Biochemist: The target is the ATP-dependent DNA helicase RecG from Helicobacter pylori, in this stretch of sequence: MQETDNLLKTLNVKSLLEALLVYTPKGYKDLNLLERFEIGLSGVLEVDILEKRNYAKVLKIFAYSKRFYKNLELVFFNYSAFHHSQFKTGESLFIYGKLEQSSFNQAYIINTPKI

The starting binder is a nanobody: QVQLQESGGGLVAAGGSLRLSCAASGNNISLLDAGWYRQAPGKERELVASILVDDELNYADSVKGRFTISRDNAKNTVYLAMASLKPEDTAVYYCAAGILEDSDDSGYSGNVGDYWGQGTQVTVSS

The two are predicted to dock like this:
């Protein structure tokens, strides 16, 4: 299979933001990248914002990781206009959080990620 | 912390109906994903039905059309209405609620986890 080559390719990213993360004075290890798509791991990942939905007191952001080929739900309970301004459909950004999986619909989620 | 207490289980004849209740305390049920799991002897626990914070409903194929999940935010309670019960529905039913609450005063959730009741037995006789 090609899993080893895919891992090396996944780490070889070319965006300006990723280049800043790779070439910082503290080096690549201090960026705390999400190393694998594994439940319970925390780290930084880039996501594309697909859709935002408000539900009473919850904001859900539907997002996609190109690196992992996975859909994610980013969830905020105490959200504000600030959170809406941070997540714009069609844009990409880096987030930090812990990867979880819902016991209720099997979606991959990150609760209250940091930007 | 969330505490969950199931009730409404018991013995019922095939074709009968039951309504399970899951009273929650320690958090507002409208802020939680919630659902019912069941476990028959010798089998793995399976999701029966769920109602998410966004009102998304999910049902196992084996119970669609027979079971209905709902919640009453005023009573802080989740219900499972079970109709047309079959012997294969015999199991311990567990209420579960999870995730996605903010941690105290920090402004974001630091912990994510599921909360479980003690379970209630449902036995459907032939």
């Amino acid at each position: 299979m090609q899993e080893t080559d895919n891992l090396l390719k996944t780490l070889n990213v070319k965006s300006l933001l990723e280049a800043l993360l790779v070439y910082t004075p503290k080096g690549y290890k201090d960026l705390n990248l999400l190393e694998r798509f594994e439940i319970g791991l925390s780290g930084v990942l880039e996501v594309d914002i697909l859709e935002k939905r408000n539900y009473a007191k919850v904001l859900k952001i539907f997002a996609y990781s190109k690196r992992f080929y996975k859909n994610l739900e980013l969830v905020f309970f105490n959200y504000s206009a600030f959170h809406h301004s941070q997540f714009k459909t069609g844009e990409s950004l880096f987030i930090y959080g812990k990867l979880e999986q819902s016991s209720f619909n099997q979606a991959y989620i990150i609760n209250t990620p940091k930007i | 912390q969330v505490q969950l207490q199931e009730s409404g289980g018991g013995l019922v004849a095939a074709g009968g109906s039951l309504r399970l209740s899951c009273a929650a305390s320690g958090n507002n049920i409208s802020l939680l994903d919630a659902g019912w799991y069941r476990q028959a002897p010798g089998k793995e626990r399976e999701l029966v039905a769920s109602i998410l914070v966004d009102d998304e409903l999910n049902y196992a194929d084996s119970v669609k059309g027979r079971f209905t999940i709902s919640r009453d935010n005023a009573k802080n309670t989740v219900y499972l209405a079970m109709a047309s019960l079959k012997p294969e529905d015999t199991a311990v039913y567990y209420c579960a609620a999870g995730i996605l609450e903010d941690s105290d005063d920090s402004g974001y959730s630091g912990n994510v986890g599921d909360y479980w009741g003690q379970g209630t037995q449902v036995t459907v006789s032939s």

Where is the site?

Structural biologist: It spans target strands carrying V58, K60, V75, E100, I109 and N111, and loops carrying F77, S103, F104 and N105. Numbering runs sequentially along each chain, with no antibody scheme. All the structures and outcomes here are computed, and none is measured in an assay. Each step mutates the reference, meaning the best design so far.

Biochemist: The first step makes L to A at position 52 in CDR2, with A to P at 97 and L to G at 100 in CDR3. What happens?

Structural biologist: The variant is predicted to bind worse than the start. It loses two hydrophobic side chains and gains a backbone-constraining proline, but neither design has a reliable placement on the target, so contacts cannot explain the result.

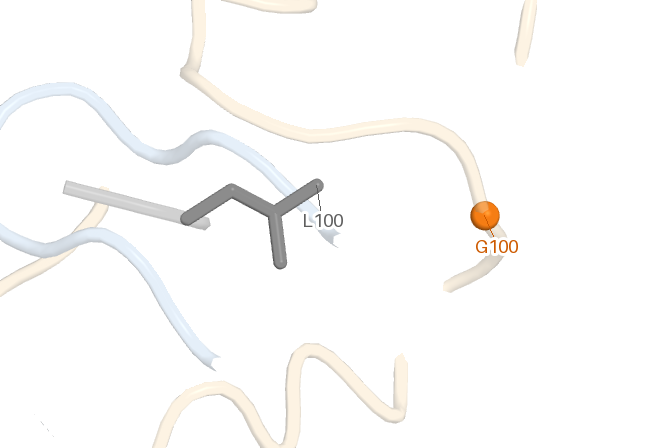
L to G at position 100, with the old binder laid onto the new pose, the old side chain gray and the new residue orange; target residues, otherwise blue, are too distant to draw. These views use one predicted model apiece and draw its polar contacts as dashes; some don't hold up in repeat predictions, and the text doesn't count them.

Biochemist: What about L to T at position 52, with D to V at 102 in CDR3?

Structural biologist: That pair is predicted to destabilize the complex, so the start remains the reference. Leucine 52 again gives way to something smaller, though there is no dependable structure to say whether that matters.

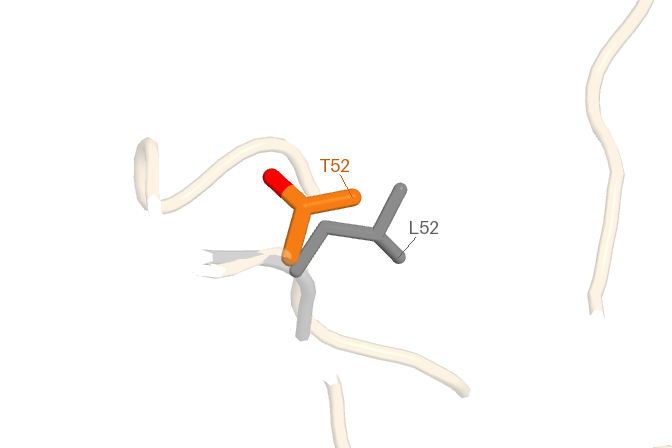
L to T at position 52, with the old binder laid onto the new pose and no target residue near enough to draw.

Biochemist: And S to V at position 50 with N to M at 58, both in CDR2?

Structural biologist: Predicted binding is worse again. Two polar side chains turn hydrophobic, but the binding mode is still uncertain, and so is the cause.

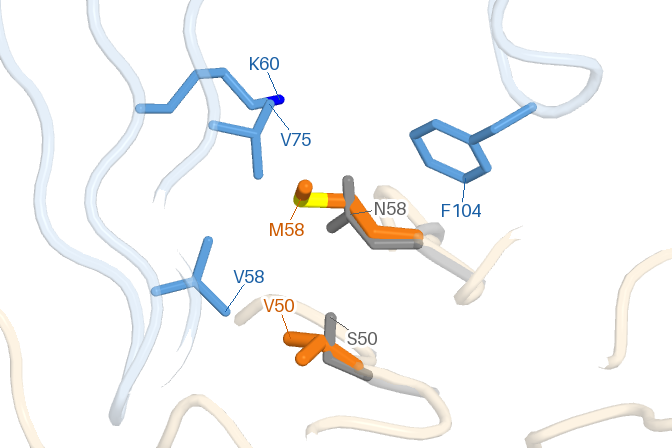
S to V at position 50 and N to M at 58, with the old binder laid onto the new pose beside target V58, K60, V75 and F104.

Biochemist: Next is L to I at position 31 in CDR1, with D to L at 114 in CDR3.

Structural biologist: These mutations are predicted to stabilize the complex, and both enter the reference. The binder now has a defined pose, in which its L114 rests against target F104, while its I31 makes no consistent contact. Leucine plausibly suits an aromatic neighbour better than a charged aspartate does, although the two mutations are not separated.

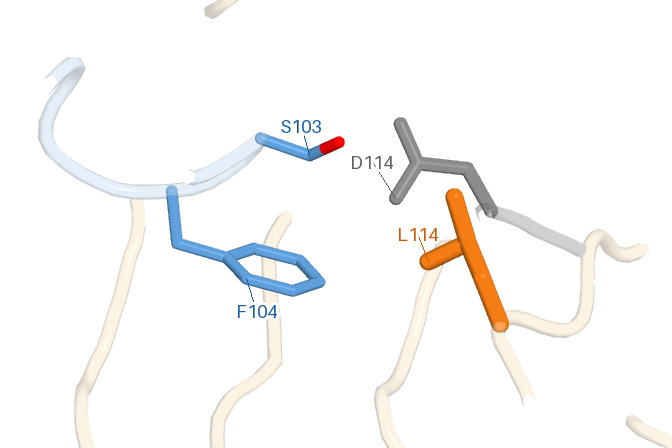
D to L at position 114, with target S103 and F104.

Biochemist: On that background, how does S to V at position 50 fare, alongside G to N at 107 and V to L at 112 in CDR3?

Structural biologist: The combination is predicted to bind worse and is dropped. In the reference, binder S50 lies against target F104 and hydrogen-bonds to its backbone, binder G107 grazes target N78, and binder V112 meets target F77. The variant has no reliable pose. Valine lacks the hydroxyl for serine's hydrogen bond, which may contribute.

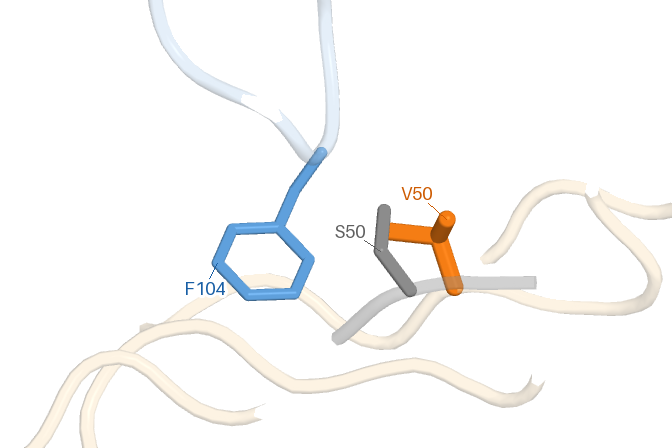
S to V at position 50, with target F104.

Biochemist: What follows from D to F at position 54 in CDR2, plus D to T at 105 and G to F at 110 in CDR3?

Structural biologist: They are predicted to destabilize the complex, and the reference stands. Binder D54 sits against target Y55 and forms a salt bridge with target K60, whereas the other two positions have no steady partner. Phenylalanine cannot keep that charge pair, one possible reason the variant's placement becomes uncertain.

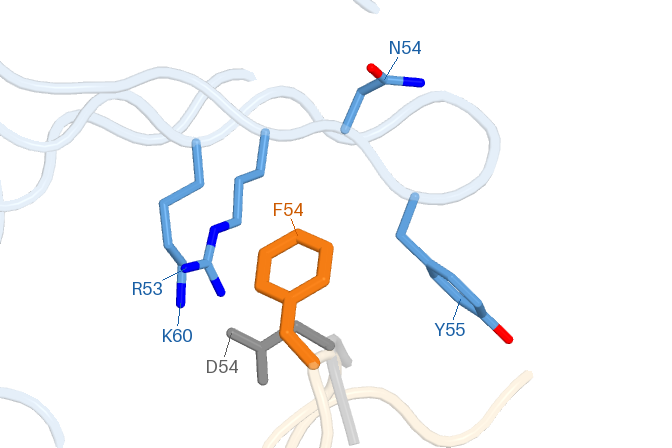
D to F at position 54, with target R53, N54, Y55 and K60.

Biochemist: Within CDR3, what about L to Y at position 100, G to R at 110 and V to L at 112?

Structural biologist: This design is predicted to bind better, and all three are carried forward. The contacts don't explain why. Binder L100 leans on target K57, but the tyrosine only brushes target A56 and K57. Binder position 112 loses its contact with target F77, and 110 has no regular partner before or after.

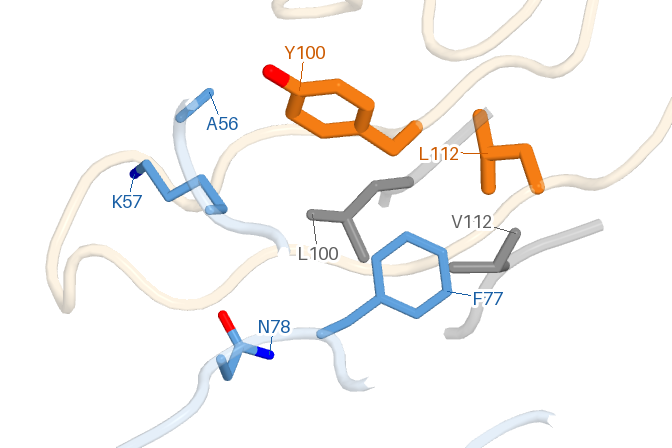
L to Y at position 100 and V to L at 112, with target A56, K57, F77 and N78.

Biochemist: In the same loop, take G to F at position 98, G to Y at 107 and Y to S at 108.

Structural biologist: Worse binding is predicted, so none is kept. Binder G98 only skims target F104, whereas F98 packs against target F77 and N111. Binder Y100 and L112 also gain contacts, with target N78 and F77 respectively. However, binder 107 loses its light touch on target K57 and N78, and 108 loses its packing against N78. Those losses may outweigh the gains.

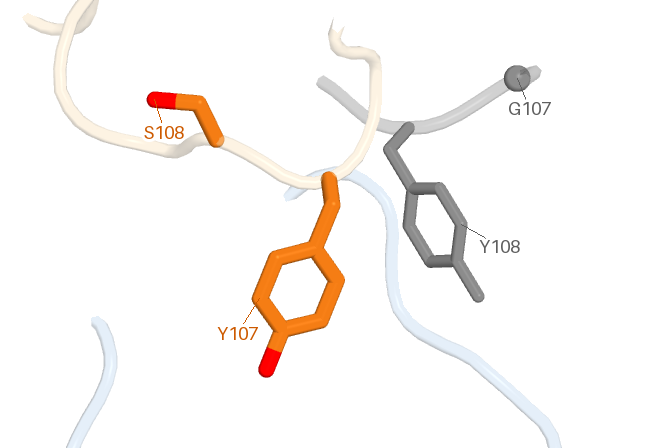
G to Y at position 107 and Y to S at 108, with the old binder laid onto the new pose and no target residue within drawing range.

Biochemist: How about A to Y at position 34 in CDR1, L to M at 52, and N to I at 111 in CDR3?

Structural biologist: That set is predicted to destabilize the complex greatly and is discarded. In the reference, binder A34 just reaches target F104, binder L52 lies against target F104 and N105, and binder N111 meets target F77. No trustworthy pose remains afterwards. A bulky tyrosine might crowd F104, though either other mutation could be responsible.

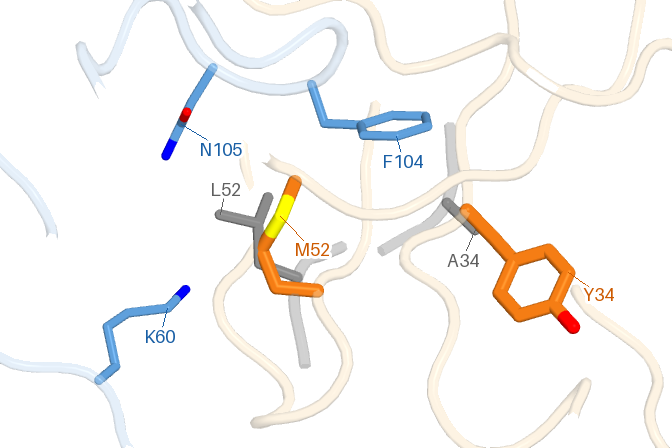
L to M at position 52 and A to Y at 34, with the variant laid onto the earlier pose beside target K60, F104 and N105.

Biochemist: And D to N at position 33 in CDR1, with S to G at 109 in CDR3?

Structural biologist: The variant is predicted to bind far worse, leaving the reference unchanged. Binder D33 contacts target F104, while binder S109 rests on target K57 and makes a backbone hydrogen bond to target N78. The variant cannot be placed with confidence. Glycine may loosen the loop, or the charge at 33 may matter.

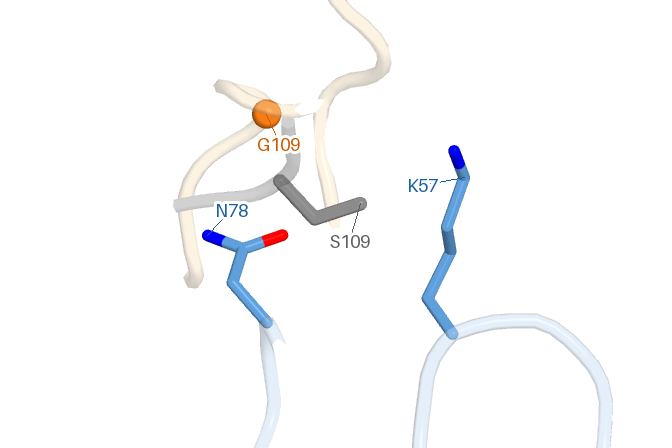
S to G at position 109, with target K57 and N78.

Biochemist: What does D to R at position 55 in CDR2 do alone?

Structural biologist: It is predicted to stabilize the complex and joins the reference. The aspartate has no lasting contact, the arginine lightly touches target Y55, and binder D102 loses a salt bridge with target K57. The gain belongs to this mutation, but those contacts hardly account for it.

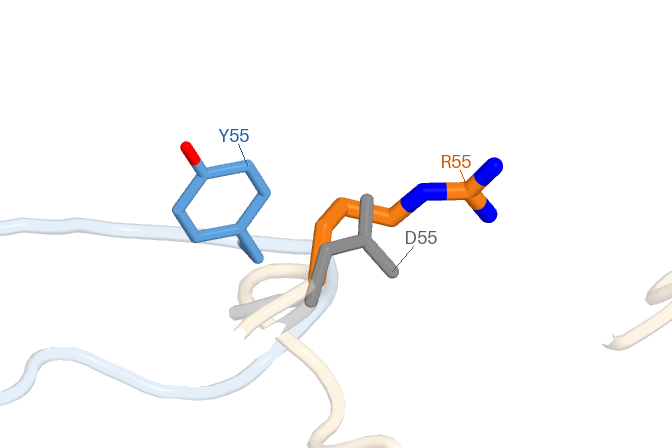
D to R at position 55, with target Y55.

Biochemist: Then V to I at position 53 in CDR2, G to R at 107 and S to A at 109?

Structural biologist: Better binding is predicted, making this the reference. Binder I53 keeps the valine's contacts with target Y55 and V58. Binder R107 only grazes target K57, where glycine makes a backbone hydrogen bond. Binder A109, like the serine, packs against target K57 and F77, but its backbone hydrogen bond moves from target N78 to the backbone of F77.

Elsewhere, binder L32 and Y100 gain contact with target V58, and binder D102 with target K57, while binder D54 loses salt bridges to target R53 and K60. Added nonpolar packing may compensate for those charge pairs.

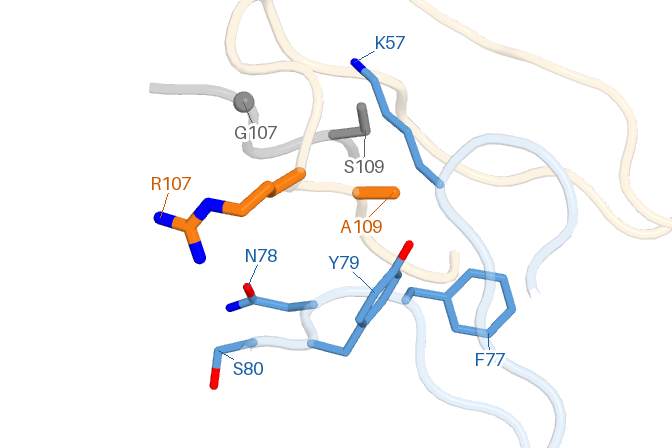
S to A at position 109 and G to R at 107, with target K57, F77, N78, Y79 and S80.

Biochemist: What comes of I to R at position 31, G to E at 98 and N to G at 111?

Structural biologist: Together they are predicted to stabilize the complex, and all are retained. The pose shifts. Binder R31 reaches target F77, where isoleucine has no steady contact. In place of glycine's glancing contact with target F104, binder E98 lies along target S102, S103 and F104, hydrogen-bonding to both the backbone and side chain of S103. Binder position 111 trades packing against target F77 for a backbone hydrogen bond to target N111.

Binder Y37, I53 and D54 gain contacts with target F104, F77 and K60 respectively. Binder L32 leaves target V58 and F77, and binder S50 loses its hydrogen bond to target F104. A carboxylate plausibly suits the hydrogen-bond donors of S103, but no single mutation can take the credit.

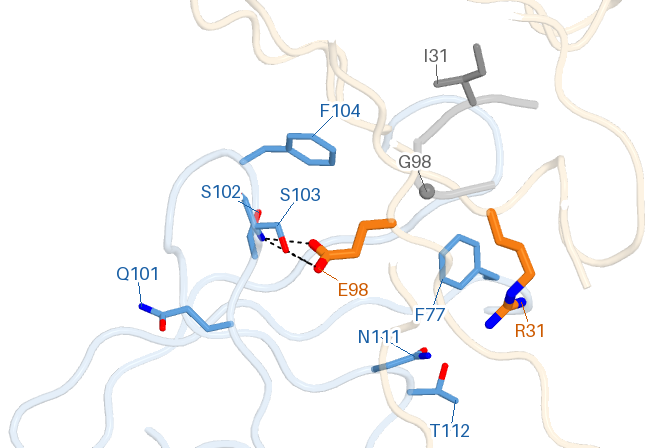
G to E at position 98 and I to R at 31, with target residues including F77, S102, S103, F104 and N111.

Biochemist: In CDR2, what about S to D at position 50, E to Y at 56 and N to W at 58?

Structural biologist: Predicted binding is much worse, and the reference holds. Binder S50 still packs against target F104, binder E56 hydrogen-bonds to target N105, and binder N58 brushes that same asparagine. The variant lacks a dependable pose. A charge beside the phenyl ring, or two large aromatics at a polar contact, could be poorly tolerated.

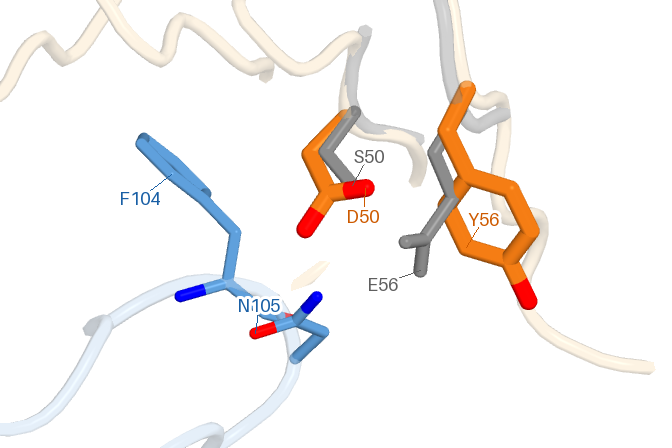
E to Y at position 56 and S to D at 50, with the variant laid onto the earlier pose beside target F104 and N105.

Biochemist: And D to Y at position 33, R to V at 110 and L to Y at 112?

Structural biologist: These are predicted to destabilize the complex severely and are left out. In the reference, binder D33 contacts target F104, binder R110 lies against target N111 and T112, and binder L112 holds target E100 through packing and a backbone hydrogen bond. The variant's placement is unresolved. The tyrosines may be too bulky, or valine too short.

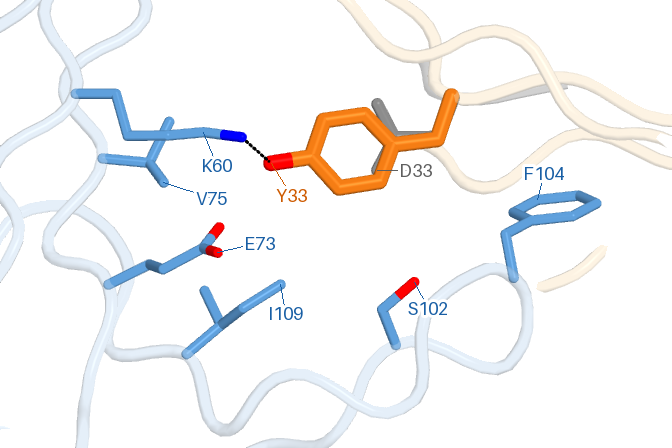
D to Y at position 33, with target K60, E73, V75, S102, F104 and I109.

Biochemist: Which design is best overall?

Structural biologist: The one carrying R31, I53, R55, E98, Y100, R107, A109, R110, G111, L112 and L114. It is predicted to bind far better than the start, with a confidently modelled interface: QVQLQESGGGLVAAGGSLRLSCAASGNNISRLDAGWYRQAPGKERELVASILIDRELNYADSVKGRFTISRDNAKNTVYLAMASLKPEDTAVYYCAAEIYEDSDDSRYARGLGLYWGQGTQVTVSS

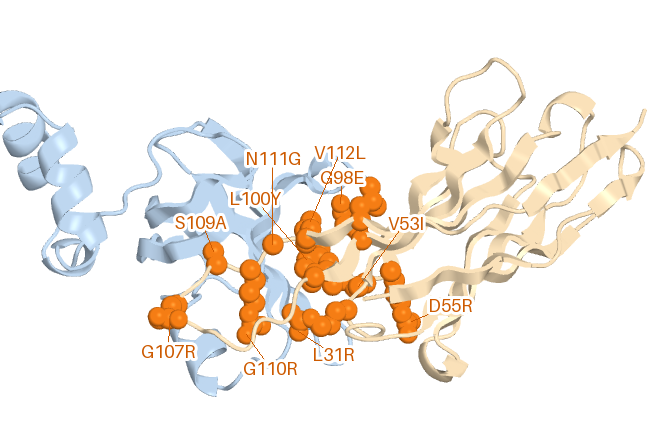
The whole final complex, with the target pale blue, the binder pale orange and side chains that differ from the start as orange spheres.

Biochemist: So what does this target want from a binder?

Structural biologist: The predictions favor enclosing target F104 with a mix of hydrophobic and polar binder residues: D33, Y37, L47, S50, L52, A96 and E98. Around it they favor hydrogen-bonding side chains, with binder E98 and framework Y37 engaging target S103, and binder E56 engaging target N105.

Target F77 anchors a second patch, covered by binder R31, aliphatic I53 and aromatic Y100. The isoleucine also meets target V58, and the tyrosine target V75, I109 and N111. Acidic binder D54 pairs with target K60. In CDR3, small A109 fits against target G97 and K98, and long R110 against target N111 and T112. Backbone hydrogen bonds tie binder E101 and G111 to target N111, and binder L112 to target E100.

The predictions disfavor combinations that put tyrosine at binder 33 or 34, valine or aspartate at 50, aromatics at 54, 56 or 58, or glycine at 109, as well as those replacing L52. Since each comes with other mutations, these warnings are inferences, but together they favor keeping the pocket for target F104 uncrowded and its polar rim intact.